# Fitting a nanobody to an acidic patch on a PemK/MazF toxin

How does a protein grip a surface that water already suits so well? This site, on a bacterial PemK/MazF family toxin from a type II toxin-antitoxin system, mixes acidic side chains and exposed backbone with small hydrophobic patches. A binder that covers those polar groups has to make up for the water it displaces.

The target sequence: MSWPLSRGQVIRADIGLNEPKLVVIVSNNRRNRHLGDVLAARLTTSPTPPLPSIVELTGETLSGRVVCDDIMPVYQDEVVGTVAALSPRTMVAINRGLAAALDLPQ

The starting nanobody: QVQLVESGGGMVQPGGSLRLSCAASGFDLNDYISSWVRRAPGKGPEWVSTISSGSKYTSYADSVKGRFTISRDNAKNTLYLQMNSLKPEDTALYYCATARRIGGGRIGHWGQGTQVTVSS

Backbone model:
Amino acid sequence: MSWPLSRGQVIRADIGLNEPKLVVIVSNNRRNRHLGDVLAARLTTSPTPPLPSIVELTGETLSGRVVCDDIMPVYQDEVVGTVAALSPRTMVAINRGLAAALDLPQ
Amino acid sequence: QVQLVESGGGMVQPGGSLRLSCAASGFDLNDYISSWVRRAPGKGPEWVSTISSGSKYTSYADSVKGRFTISRDNAKNTLYLQMNSLKPEDTALYYCATARRIGGGRIGHWGQGTQVTVSS
Repeated sequence: MSWPLSRGQVIRADIGLNEPKLVVIVSNNRRNRHLGDVLAARLTTSPTPPLPSIVELTGETLSGRVVCDDIMPVYQDEVVGTVAALSPRTMVAINRGLAAALDLPQ
Repeated sequence: QVQLVESGGGMVQPGGSLRLSCAASGFDLNDYISSWVRRAPGKGPEWVSTISSGSKYTSYADSVKGRFTISRDNAKNTLYLQMNSLKPEDTALYYCATARRIGGGRIGHWGQGTQVTVSS
């Protein structure tokens, strides 16, 4: 596993829960290179309401959805593995989900 | 009192092996993410390996994967790093470090380090 991580990577992280969770890195790569943590959004297969901030994964090696409302820091020592990298098309959808979650202009 | 004490460093020839130990006191190591971090001469700290809280998952830097093995013995409250096929590039001061999340933040501890020197 190589640090720093890049925007769009999906990692498994030990974030103090019963088991490590999947998250997608959403912080910009300049921040990722210069700080000891990244910002990430939770990926889930559990049921979710139909919100514009929740992005279904389509055409990816992973299934499920990214909950752009659920943003957290993840530190290097919390990363237990890298799993995938999301396509640029999927990251465009996630950008819109983040904007919706945070009431940002599109 | 909380303490982490590393040992097992030394001088070894290329291709050799060493086993580092990190004895913890004052807290239960199994509740923490535990890592080995190294600092080579003239360089900043480099993450080497991590074992998750509860010991279920391990991870390694690409430069050491396949050569180093992290482990934890909960009965002895001790973290280990088995280092095989050592290279001159592995020469560094090796630290053990712990962390866990608490109340929206993180707490953690560092040891003083143990020197590993790999040379002919």

Residues are numbered sequentially along each chain, without an antibody numbering scheme. Every structure and outcome here was computed, and none was tested by experiment.

## The starting footprint and CDR1

In the starting model, the binder's S52 and S53 in CDR2 met target D14, while R101 and R106 in CDR3 reached the acidic stretch around target D77 and E78. CDR1 supplied I33, and the framework touched the target's N-terminus. Each trial mutated the best binder so far, which we will call the current lead.

In trial 1, in the presence of T58->K + A99->S, predicted binding appeared greatly diminished. Binder T58 had only grazed target V80, as A99 had grazed target D77. The variant could not be placed reliably, and such faint contacts explained neither the size of the loss nor which mutation caused it.

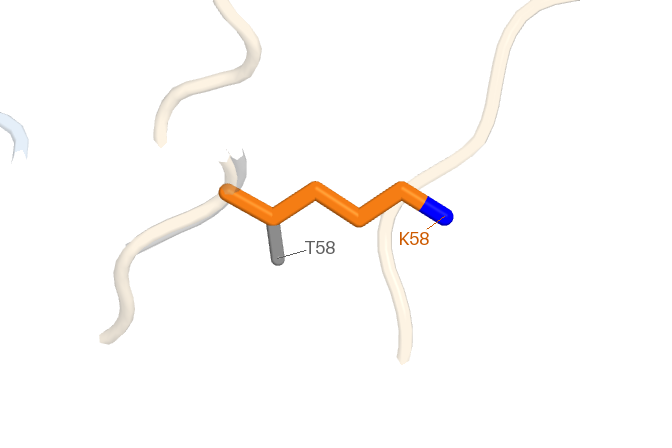
T58->K is overlaid on the earlier pose, with the old side chain gray and the new one orange; target residues, blue in these close-ups, are too distant to appear. Here and below, any dashes link polar atoms that lie close in one sampled model; the text goes by what most predictions agree on, which may be fewer bonds.

With S34->N in place, in trial 2, the binder plausibly bound better, according to the prediction. Neither serine nor asparagine at this CDR1 position kept steady contact with the target. Elsewhere, though, binder W47 now rested against target D77, and binder T50 gained a hydrogen bond to that residue's backbone. The asparagine may have acted indirectly, by adjusting how its neighbours sat. This variant became the current lead.

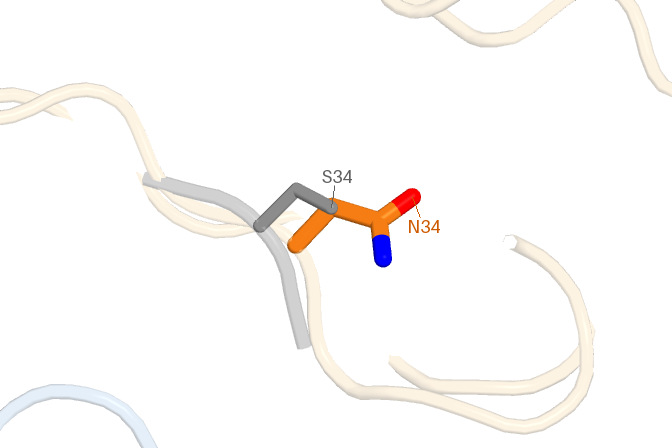
S34->N is shown with no target residue near enough to draw.

## CDR2 and CDR3 against the carboxylates

If T50->N + R101->F was made, as in trial 3, binding was expected to be far poorer. Binder T50 had held the backbone of target D77. Binder R101 had lain against target I15, hydrogen-bonded to the backbone of P73 and formed a salt bridge with E78. Phenylalanine can supply neither polar interaction, which offered one explanation, but no dependable pose emerged and the two mutations were not separated.

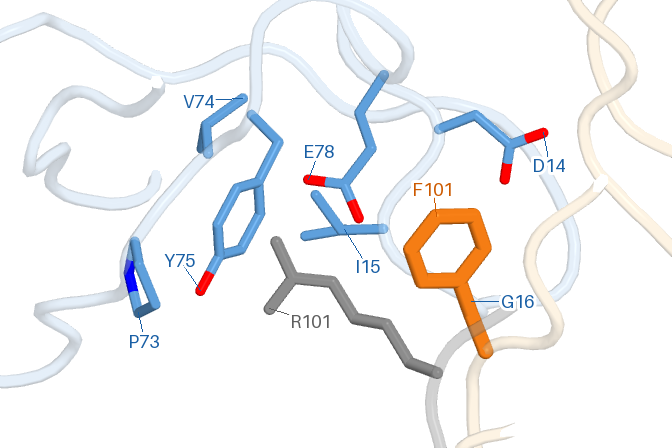
R101->F is overlaid on the earlier pose among target residues including I15, P73 and E78.

Trial 4 set S53->V + G108->S against the current lead, and the prediction came out far worse. Binder S53 had hydrogen-bonded to target D14 through both backbone and side chain, whereas G108 in CDR3 had no lasting target contact. The variant's placement was uncertain, but losing the serine hydroxyl was a reasonable suspect.

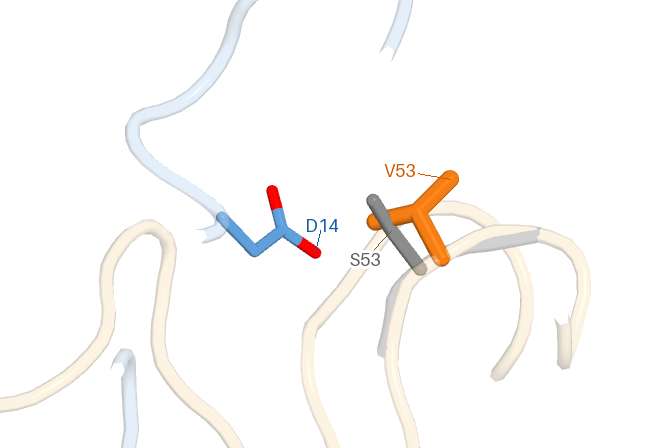
S53->V is superimposed on the earlier pose beside target D14.

The S53->V variant, in trial 5, lost predicted affinity. Valine merely brushed target D14, and the hydrogen bonds were gone. Binder S52 also lost its packing on that aspartate, while W47 and T50 lost their contacts with target D77. The serine therefore seemed to help seat a wider area. The drop was smaller than in trial 4, suggesting that G108->S had added harm there.

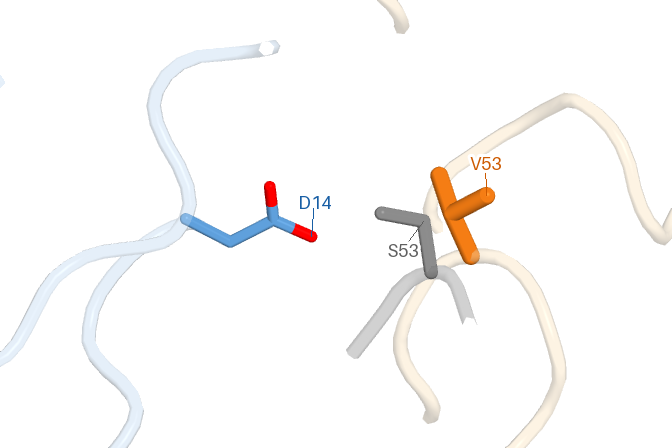
S53->V is shown next to target D14.

In the presence of S35->K + T50->Y, in trial 6, modelled binding appeared diminished. Where binder S35 had scarcely reached target D77, lysine packed against it and formed a salt bridge. The tyrosine traded threonine's hydrogen bond for bonds to the backbone of target Q76 and V79, and leaned on D77 and V79. However, binder I33 and S52 came away from target D14, and binder W47 from target D77. Perhaps the larger side chains won their local contacts at the expense of the overall fit.

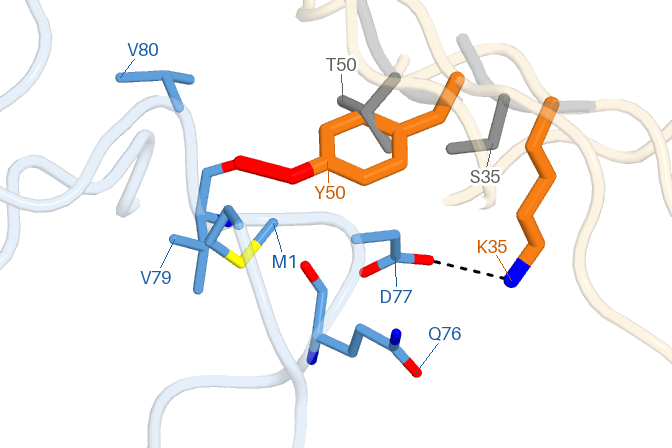
S35->K + T50->Y is shown with target M1, Q76, D77, V79 and V80.

With S52->D + T58->P, the binder of trial 7 was predicted to bind much less well. Binder S52 had sat against target D14, and T58 just within reach of target V80. No trustworthy pose resulted. Aspartate could have repelled the target's carboxylate, and proline, which lacks a backbone NH, could have disturbed the CDR2 strand.

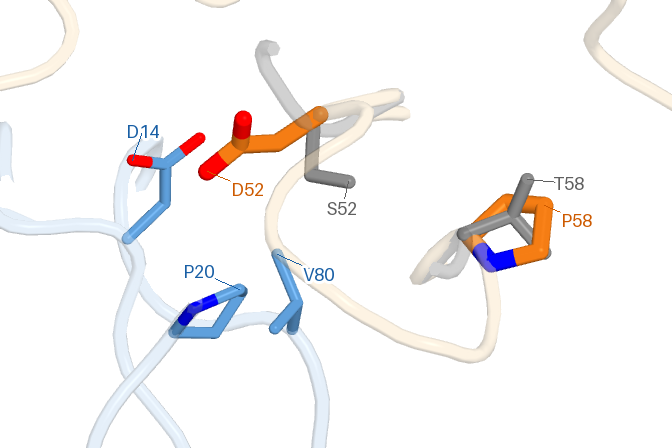
S52->D + T58->P is overlaid on the earlier pose near target D14, P20 and V80.

If T50->R + R101->L was made, as in trial 8, computed binding was far poorer, and the geometry was unresolved. Leucine might preserve binder R101's packing on target I15, but could not pair with target E78. An arginine at binder position 50 did not make up for it, and may itself have crowded the spot where threonine met target D77.

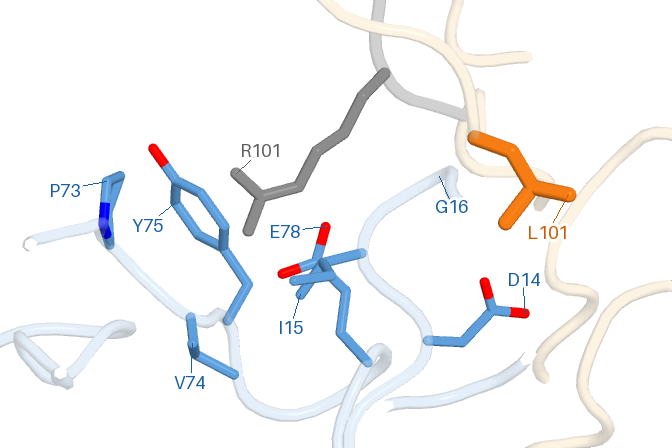
R101->L is laid over the earlier pose, with target I15, P73 and E78 among its neighbours.

Trial 9 compared S53->T + R101->A with the current lead, and predicted binding was far worse. Threonine kept a hydroxyl for target D14 but added a methyl branch, while alanine removed the reach to target I15, P73 and E78. Without a reliable pose or a separate test, threonine's own effect remained unknown.

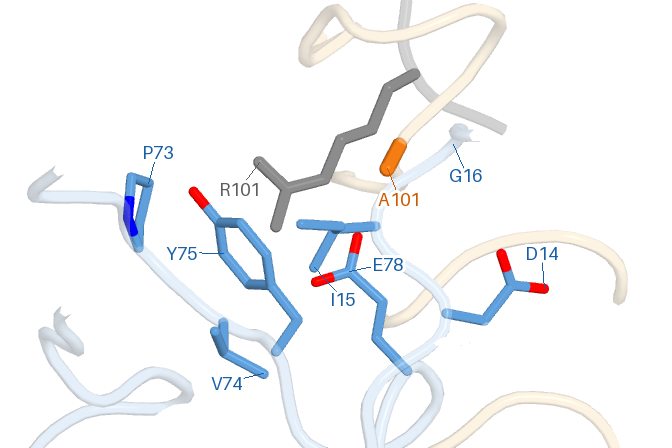
R101->A is shown with target residues including I15, P73 and E78.

## Exposed backbone and close packing

The T58->I + S59->V variant of trial 10 lost a great deal of predicted affinity. Binder S59 had hydrogen-bonded to the backbone of target V79 and nestled against V80, which binder T58 only skimmed. Both mutations replaced hydroxyls with hydrocarbon. The model found no convincing arrangement, possibly because a polar backbone group would have been covered without a partner.

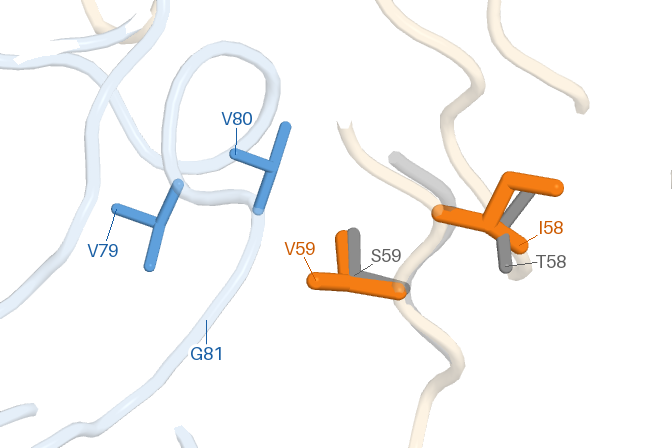
T58->I + S59->V is superimposed on the earlier pose beside target V79, V80 and G81.

In trial 11, in the presence of I33->L + R101->I, predicted binding appeared sharply diminished. Binder I33 had fitted against target D14, D77 and E78, and leucine offered the same volume in another shape. Isoleucine at binder position 101 removed the charge facing target E78. That was the more drastic chemical change, though the uncertain pose left the blame unassigned.

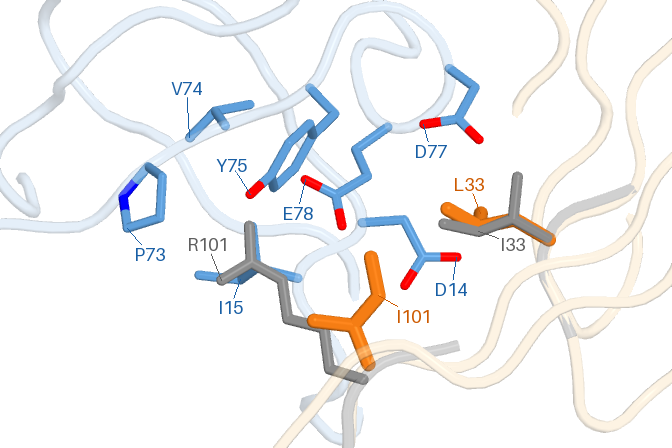
I33->L + R101->I is overlaid on the earlier pose near target residues including D14, I15, D77 and E78.

With S53->Y + A99->I in place, in trial 12, the modelled binder plausibly bound far worse. A bulky ring replaced the small serine that had bonded to target D14, and a branched chain replaced the alanine beside target D77. Tyrosine's hydroxyl probably lay too far out to stand in for serine's, but there was no credible pose to confirm this.

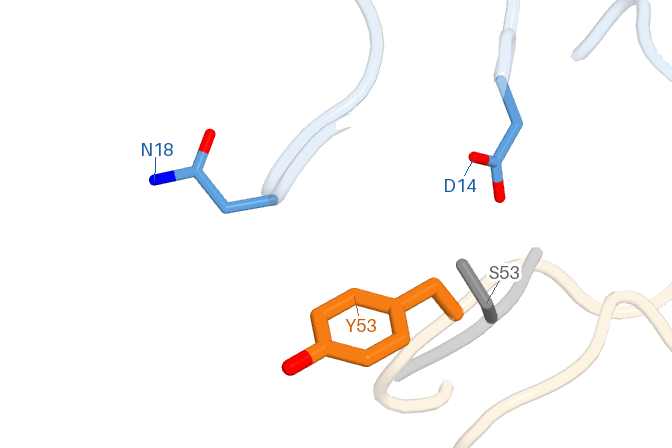
S53->Y is shown with target D14 and N18.

If I33->Y + R101->Y was made, as in trial 13, binding was expected to be much poorer. Again the binder could not be positioned with confidence. A ring at binder position 33 may have overfilled the space beside target D14 and E78, and a neutral tyrosine at 101 could not reproduce arginine's salt bridge.

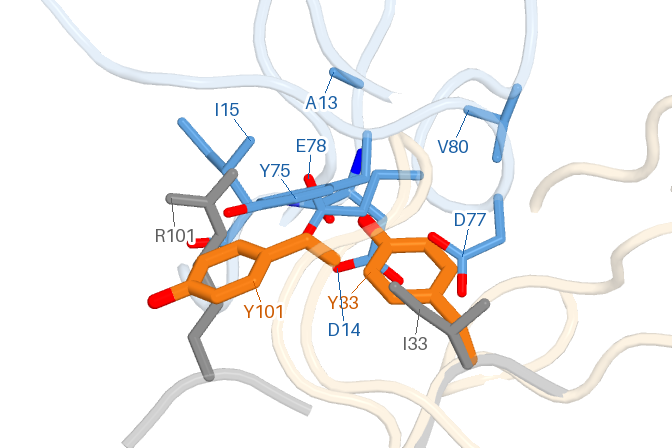
I33->Y + R101->Y is laid over the earlier pose among target residues including D14, I15, Y75, D77 and E78.

## Along the CDR3 loop

Trial 14 set A99->R + G105->R against the current lead, and the prediction came out better. Binder R99 touched target D77 only lightly, as alanine had, and position 105 had no steady target contact before or after. The contacts thus did not explain the gain. Extra positive charge near an acidic surface might have helped, but neither arginine could be credited alone. Both joined N34 in the current lead.

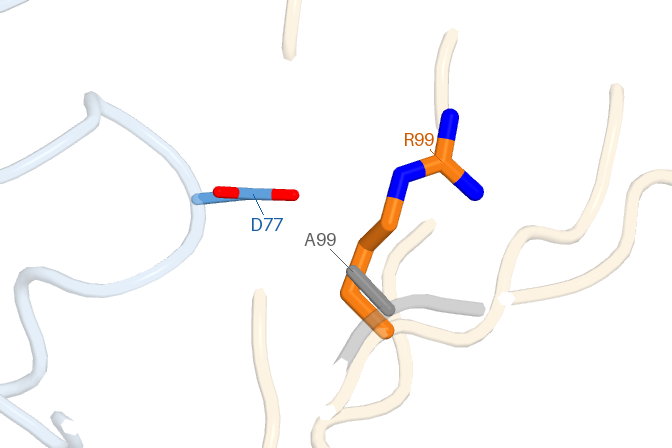
A99->R is shown beside target D77.

The G108->T variant, in trial 15, lost much of its predicted affinity. Neither residue engaged the target steadily, yet the loop's contacts shifted. Binder R99 gained a salt bridge to target D77 and packing on E78, while binder R106 gained a hydrogen bond to target Y75 and lost its salt bridge to D77. Glycine may have allowed a loop shape that side chains hindered, which would also fit the apparent cost of G108->S.

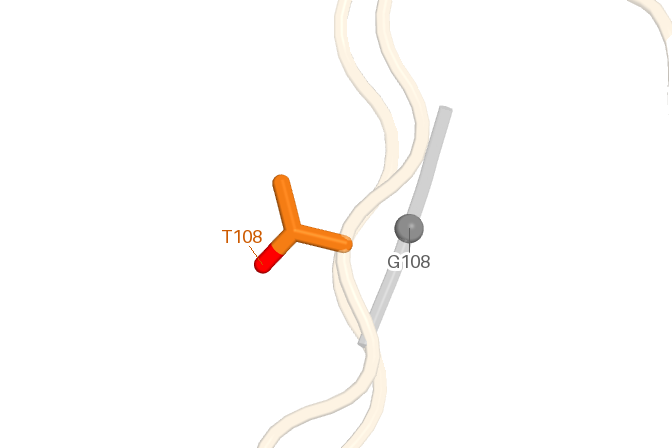
G108->T is shown with no target residue within drawing distance.

## The CDR2 turn

In the presence of S52->G + Y57->D, in trial 16, computed binding appeared diminished. In the current lead, binder Y57 lay across target R12, P20 and V80, but aspartate kept only the V80 contact. Glycine just brushed target D14 and V80, where serine had packed against D14. Lost packing was a likely cause, perhaps compounded by the added negative charge.

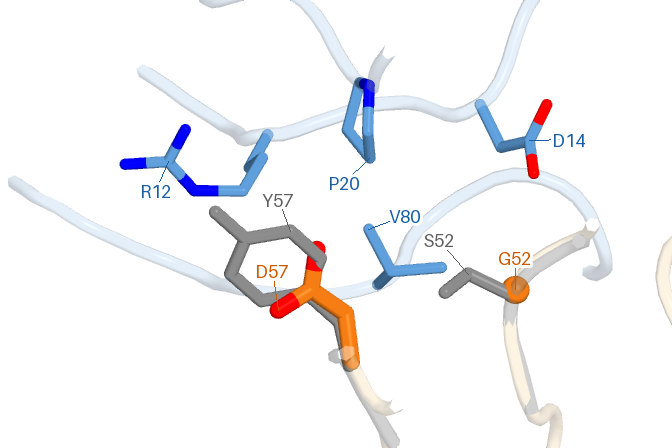
S52->G + Y57->D is shown with target R12, D14, P20 and V80.

With S53->D in place, in trial 17, the binder was predicted to bind far worse. The hydrogen bonds to target D14 gave way to a close approach between negative charges, and new packing of binder R101 on target G16 did not compensate. Valine had removed a partner for the target's carboxylate, and aspartate probably added repulsion as well.

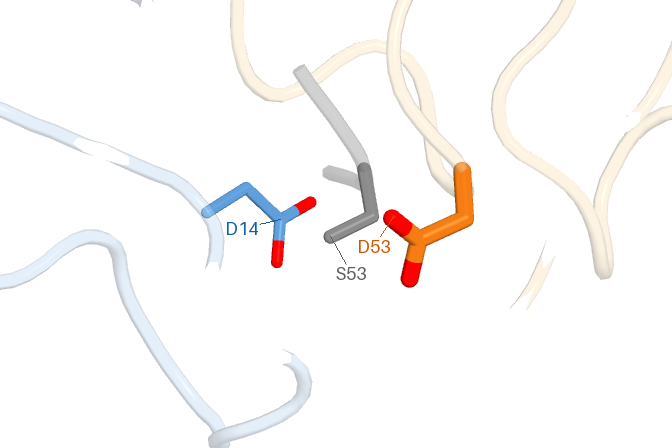
S53->D is shown beside target D14.

## The whole interface

The best design was that of trial 14, carrying S34->N + A99->R + G105->R. It was predicted to bind far better than the start, with moderate confidence in its modelled interface.

Its sequence: QVQLVESGGGMVQPGGSLRLSCAASGFDLNDYINSWVRRAPGKGPEWVSTISSGSKYTSYADSVKGRFTISRDNAKNTLYLQMNSLKPEDTALYYCATRRRIGGRRIGHWGQGTQVTVSS

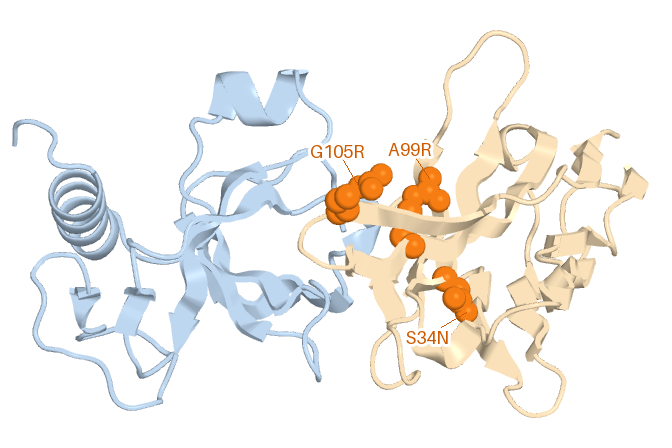
The final complex shows the target in pale blue and the binder in pale orange, with side chains that differ from the start as orange spheres.

So what did this target want? The predictions favored a small hydrogen-bond donor, serine, at binder position 53 facing target D14, along with asparagine at 34 and glycine at 108, both away from direct contact. Single mutations supported each of these choices.

Paired mutations gave less direct support for binder R101 opposite target E78, compact polar side chains at 50, 52 and 59, an aromatic ring at 57, and arginines at 99 and 105 together. Binder I33 supplied packing but was never varied alone. Binder R106 bridged target D77 and E78, and framework residues W47, Y60 and D62 held the target's N-terminus, though none of these was mutated.

The predictions argued against acidic side chains near target D14, and against bulk that gained local contacts while loosening others. They favored a close-fitting CDR2 rich in hydroxyls beside a positively charged CDR3.